Researcher: The target is 4-diphosphocytidyl-2-C-methyl-D-erythritol kinase from Eubacteriales.

Target sequence: MLRIGARAKINWTLDITGRRADGYHLMDMLMQSVTLADEITLEKTLGGVITLTTGGTPLLPADEHHLALRAARALQKATRCPLGARIHVVKHIPVGAGMGGGSSDAAGVLLGLNRLWETGLTRAELEDVGLTLGADVPFCIRGGLTRTRGIGEAMQELPCGRCFPLVVIQPCGGLSTRDVFAAYHAQAVSFRPDNDAAQAALADGDLRALSPALGNVLQPVSEQMRPAIADAIADLRNFGAAASLMTGSGSAVFGAFETKDTADTAFAALEKRYDRVFRCETCMESVIEQI

Starting minibinder: MDYESEEEFEEDVIFLLLAFMFRGMTAKQAQKHIEEKSELFIRLFGMPENFEDILKEAVEKIETGEGIDDELIELYEEFYFGDRY

Folding the sequences together gives this model.
Amino acid sequence: MLRIGARAKINWTLDITGRRADGYHLMDMLMQSVTLADEITLEKTLGGVITLTTGGTPLLPADEHHLALRAARALQKATRCPLGARIHVVKHIPVGAGMGGGSSDAAGVLLGLNRLWETGLTRAELEDVGLTLGADVPFCIRGGLTRTRGIGEAMQELPCGRCFPLVVIQPCGGLSTRDVFAAYHAQAVSFRPDNDAAQAALADGDLRALSPALGNVLQPVSEQMRPAIADAIADLRNFGAAASLMTGSGSAVFGAFETKDTADTAFAALEKRYDRVFRCETCMESVIEQI
Amino acid sequence: MDYESEEEFEEDVIFLLLAFMFRGMTAKQAQKHIEEKSELFIRLFGMPENFEDILKEAVEKIETGEGIDDELIELYEEFYFGDRY
């Protein structure tokens, strides 16, 4: 039996820097592991049957669409493993939030079963399998802080000078990724993050230098679709966040704080105003074994 | 075996190529990587007989931009940015 924490991610920056004539997007973004995690229990079985049970909030269907189940089956096929597994996932990462919870679960299952089944895949091979399950799964396997660019650069692992306390709010239901991108493509976006400055500030652990470099080019359109996103970002600032913005296409927003005490105070206050508020920290490992 | 048509299989190969390109590879670099790990990907997809031909054709479509339409871009954006469970 193996118990795993499958940790979420945020985006410090998200930029769409162009579009090739062939329609491929040119991206530049900083991705960061955070300690908000799903709990996964893995048990090896002697038959080839893989079963999934679920708990937590929200309670997700235990069916063929669940990325934890798909990850186990993908690894089994990729390695011709004759063994099965009993998988239990307790959901804590908000769904439809831009935090990669399903990709985190897939990463945890791939890493955990590669160990329990002794299937012998390298991290790079697990990332290759993970990519067939979701674009963010390779990041969730690797973890930490990375910069991802468009053509010509792989996911670049980066140093971070400190862990930052965070408060995360999911102020409304999830947004359709299709609708967000359609609205983005229909509008000119004048503000862009400074990825180079953000990367340097993260390496220095300097939240004051980091804050003006941050940005998410999808945030303005997501705020138009869901004004509650803008309200939650402002509330994080009003309660002491030194930086606050939307992660992914939304709907989750986060605030970064200078100290645990200011984050704890903000968290306690914001729990009175929002139904879904989370207290976590940035971290450098995405998948951890728990006792 | 997991696919009902060669067209369905080709779409998954295109999505895989685009995913590797998102991670910084050119289409040719992605093709080379997939071919070097061909046993892994053949087992994952379950359709080995024409895999190399479909992969080559998919790379040509991406490099020319031919066959990349709005519907495929929408599916690609959902693949990359959708928050799946």

Modeller: All structures and changes in binding discussed here are computed predictions, with nothing measured in the lab.

Researcher: Rate L16M in the starting design: is it predicted to help, hurt or be neutral?

Modeller: It hurts. Leucine at this position in the binder's first helix only grazes the target's T132, and so does the more flexible methionine. The contacts don't explain the decline, and the starting design remains the current lead.

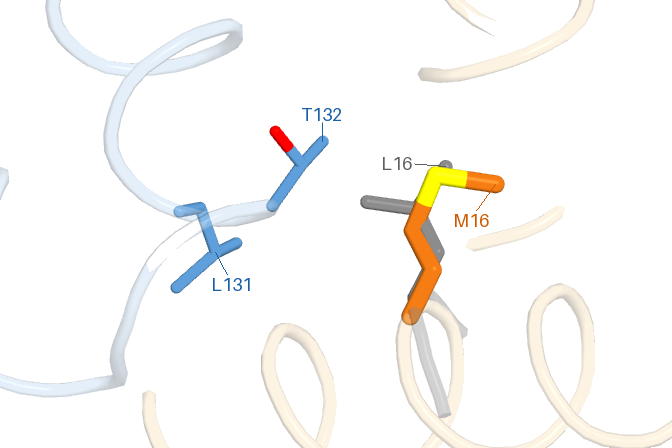
L16M beside target L131 and T132, with the old side chain gray, the new one orange and target residues blue. Only one of the repeated predictions is pictured each time, with dashes for its possible hydrogen bonds; only those that persist from model to model count as bonds in the text.

Researcher: Does L40W improve predicted recognition of the target?

Modeller: No, it worsens, so L40 stays. This leucine in the binder's second helix rests against target A78 and V129. Tryptophan keeps those contacts and reaches D128, but the pose shifts, and binder H33 and F41 both lose hold of D128. The larger ring probably displaces its neighbours.

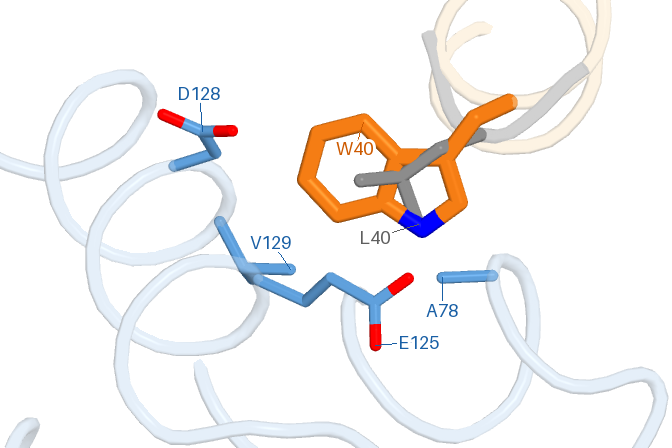
L40W with target A78, E125, D128 and V129.

Researcher: Does E78Q tend to improve or spoil modelled binding?

Modeller: It seems to do neither, and isn't kept. The glutamate, in the binder's fourth helix, brushes target T177 and R178, while glutamine brushes only R178. Elsewhere, binder D2 loses its salt bridge to target K77, and binder M21 leaves target Y24. The charge appears to matter little in this design.

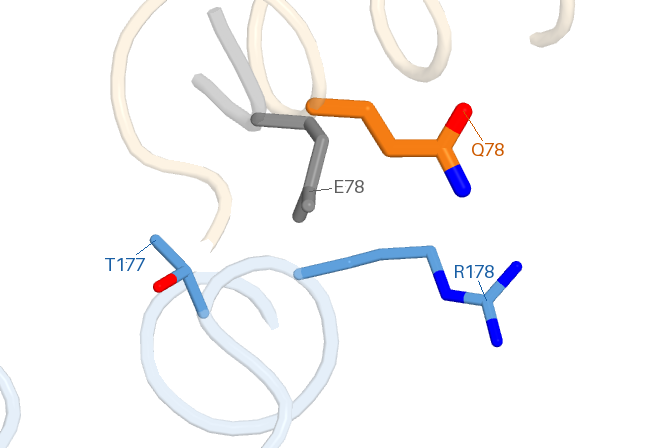
E78Q with target T177 and R178.

Researcher: How does F20W rate in the predictions?

Modeller: It hurts badly and is dropped. F20, in the binder's first helix, lies against target L131. Tryptophan touches both L131 and D128, so an added contact is no guarantee of improvement. Its bulk may fit poorly here, though the contacts alone don't explain so large a fall.

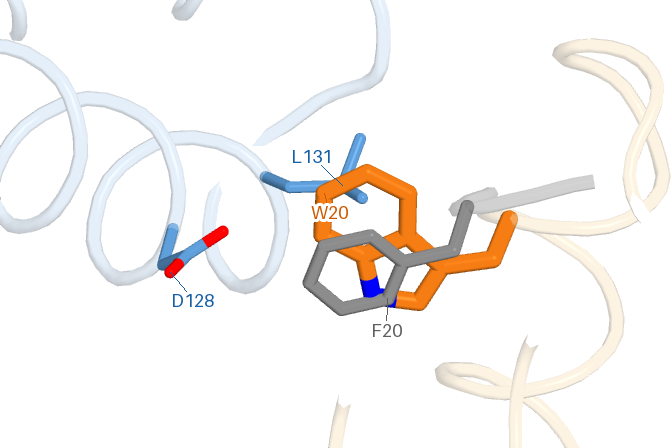
F20W with target D128 and L131.

Researcher: Does L18F+H33L+I73N give better predicted recognition?

Modeller: No, it is far worse, and the current lead stands. Beforehand, binder L18 leans on target Y24, binder H33 hydrogen-bonds to target D128, and I73 in the fourth helix has no stable contact. Afterwards, the binder can't be placed reliably. Leucine cannot make the histidine's side-chain bond, but any of these edits could be responsible.

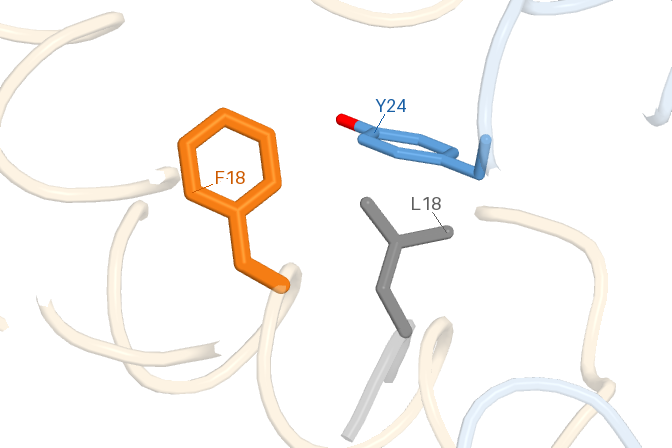
L18F with target Y24.

Researcher: Is F20H+L44Q+E77N expected to improve binding or spoil it?

Modeller: To spoil it severely, so it is discarded. In the current lead, binder F20 meets target L131, binder L44 nestles among target A74, A78 and V129, and binder E77 hydrogen-bonds to target H25 and H185. The variant has no trustworthy pose. Making hydrophobic contacts polar plausibly contributes, although the edits can't be judged separately.

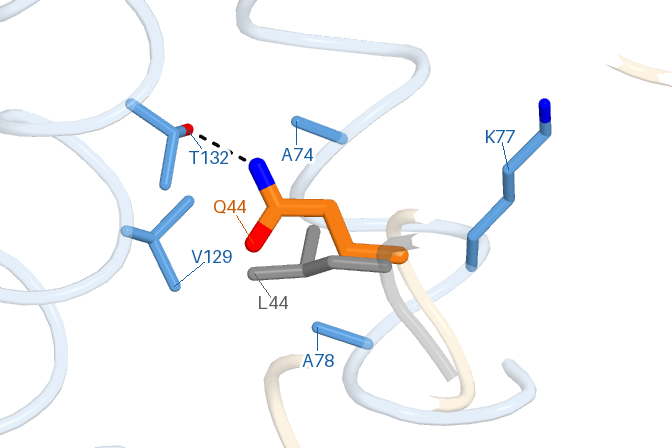
L44Q with target A74, K77, A78, V129 and T132.

Researcher: What is the predicted verdict on M21F+E78D+F81K?

Modeller: It hurts greatly, and none of it carries forward. Binder M21 originally contacts target Y24, and binder E78 skims target T177 and R178. F81, in the binder's tail loop, lies against target F181 and bonds to T177 through its backbone. A charged lysine may suit that aromatic neighbour poorly, but the new pose is too uncertain to assign blame.

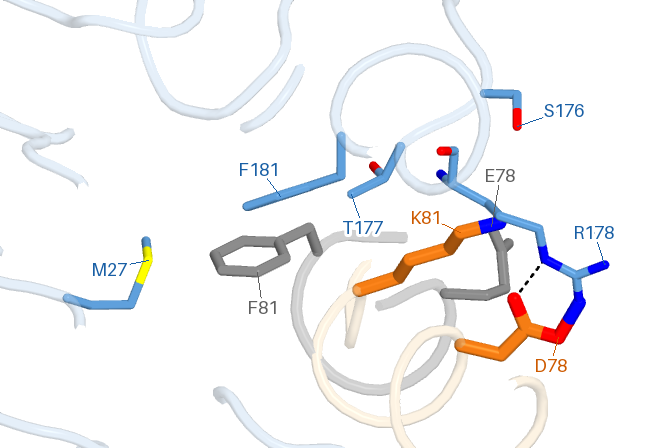
F81K and E78D with target M27, S176, T177, R178 and F181.

Researcher: Does R23L improve recognition in the model?

Modeller: Yes, and it becomes the current lead. Arginine in the binder's first helix lies against target L131, P138 and M155 without a salt bridge. Leucine keeps only L131, so the benefit may come from removing a charge from hydrophobic surroundings. Binder L18 also gains a backbone hydrogen bond to target Y24, while binder D2 loses its salt bridge.

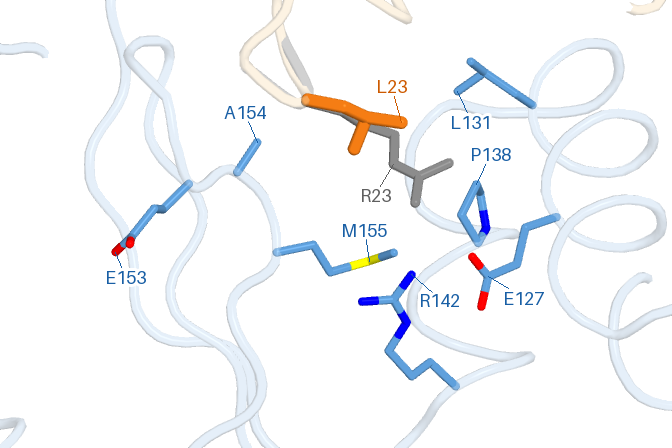
R23L with target E127, L131, P138, R142, E153, A154 and M155.

Researcher: Does A19R+E77F+F81M tend to strengthen or weaken predicted binding?

Modeller: It weakens it, so the current lead is unchanged. Binder R19 adds target T132 to the alanine's L131 contact. Binder F77 still meets target F181 but trades the hydrogen bond to H25 for packing, and binder M81 stays by target T177 and F181. Binder E78 gains a salt bridge to target R178, yet binder L18, F22 and Y76 all lose interactions with target Y24. That loosening may be the cost, whichever edit causes it.

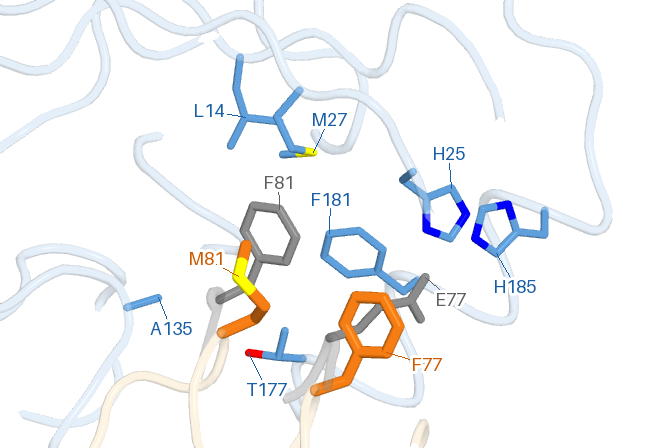
F81M and E77F with target L14, H25, M27, A135, T177, F181 and H185.

Researcher: Rate Y85H: predicted help, harm or neither?

Modeller: Neither, and the tyrosine stays. At the binder's C-terminus, it touches target L60, P61, H65 and H66 and hydrogen-bonds to D63. Histidine retains only L60 and the backbone bond to L67, while binder D2 regains its salt bridge. The tyrosine's wider reach seems dispensable.

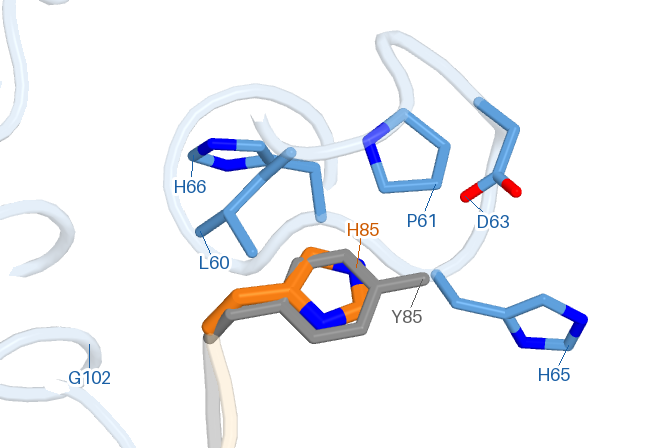
Y85H with target L60, P61, D63, H65, H66 and G102.

Researcher: Does F22Y confer better predicted recognition?

Modeller: Yes, and it joins R23L in the current lead. In the binder's first helix, the ring still sits against target M27 and M29, and the backbone still bonds to Y24. Tyrosine adds contact with target A135 and a hydrogen bond to D136, so its hydroxyl probably supplies a polar partner without sacrificing the hydrophobic fit. Elsewhere, binder L23 reaches target M155, while binder D83 lets go of target G96.

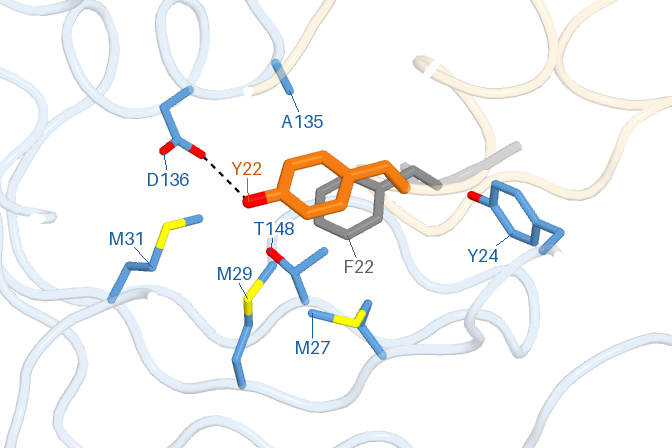
F22Y with target Y24, M27, M29, M31, A135, D136 and T148.

Researcher: Would I68L+D70P+E77Y improve or spoil binding, as modelled?

Modeller: It improves it, and all three edits enter the current lead. Binder L68, in a loop, touches target D22 as isoleucine did. P70, in the fourth helix, has no amide hydrogen, and the aspartate's backbone bond to target D22 disappears. Binder Y77 keeps the contact with target F181, lays its ring against H25 and hydrogen-bonds to that residue's backbone. Combining packing with a hydrogen bond may help, but no variant isolates that edit.

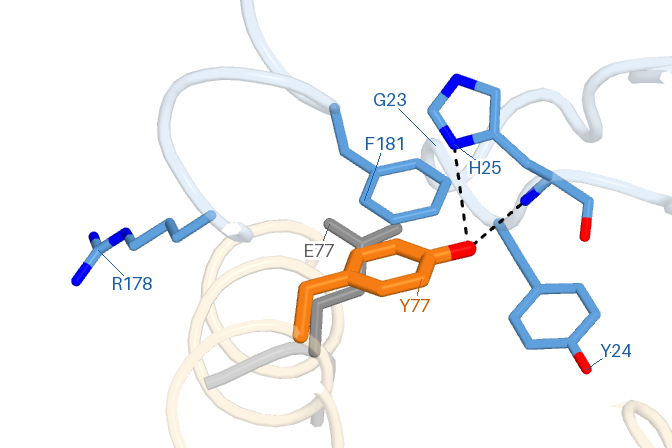
E77Y with target G23, Y24, H25, R178 and F181.

Researcher: How do the predictions rate M21Q+R43N+F81I?

Modeller: About neutral, so it isn't adopted. Binder Q21 keeps target Y24, adds I151 and hydrogen-bonds to R20. In the second helix, N43 replaces a like-charge encounter with target R80 by a hydrogen bond. Binder I81 keeps target T177 and swaps A135 for F181. However, binder Y22 loses target M27, I62 loses its backbone bond to target R20, and I73 leaves target Y24. Gains and losses may cancel.

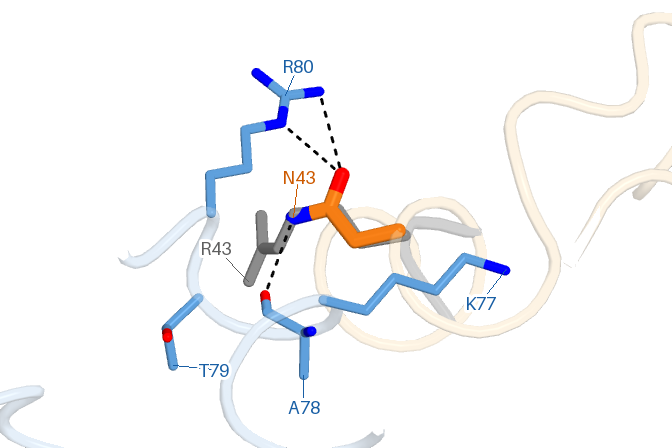
R43N with target K77, A78, T79 and R80.

Researcher: Does L68E improve computed recognition?

Modeller: No, it worsens sharply, and L68 stays. The leucine rests against target D22, whereas glutamate merely grazes A21. Binder L16 also loses target L131, and binder L18 and Y22 lose their backbone bonds to target Y24. Repulsion from D22 is a plausible cause, since uncharged isoleucine and leucine both sit against it.

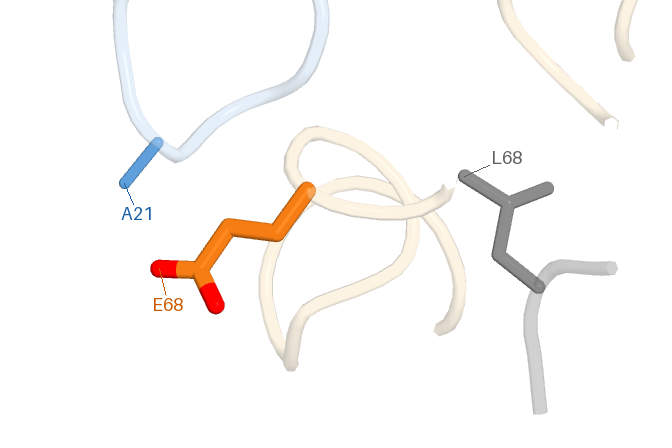
L68E near target A21, with the old binder overlaid on the new pose.

Researcher: Which design is best overall?

Modeller: The one carrying F22Y+R23L+I68L+D70P+E77Y. It is predicted to bind far better than the starting design, with a confidently modelled interface.

Its sequence: MDYESEEEFEEDVIFLLLAFMYLGMTAKQAQKHIEEKSELFIRLFGMPENFEDILKEAVEKIETGEGLDPELIELYYEFYFGDRY

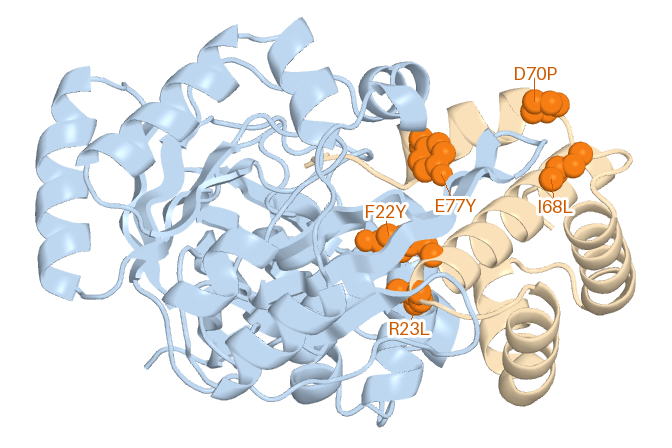
The final complex, with the target pale blue, the binder pale orange and side chains that differ from the start as orange spheres.

Researcher: What does this target want from a binder?

Modeller: The predictions favor a hydrophobic first helix against target L131, including phenylalanine at binder position 20 and leucine rather than arginine at 23. At 22 they favor tyrosine, which covers target M27 and M29 while bonding to D136. The best design also holds target Y24 through the backbones of binder L18 and Y22, bonds that vanish in some poorer variants.

In the second helix, binder L40 and L44 cover target A78 and V129, with binder H33 and K37 meeting the acidic D128 and E125. An aliphatic residue at binder 68 suits target D22. Tyrosine at binder 77 fits against target H25 and F181, though its support comes only from a combined trial. Binder positions 78 and 85 look more forgiving, at least toward glutamine and histidine respectively.

The predictions argue against tryptophan at binder 20 or 40, methionine at 16 and glutamate at 68, and against assuming that more contacts make a better design.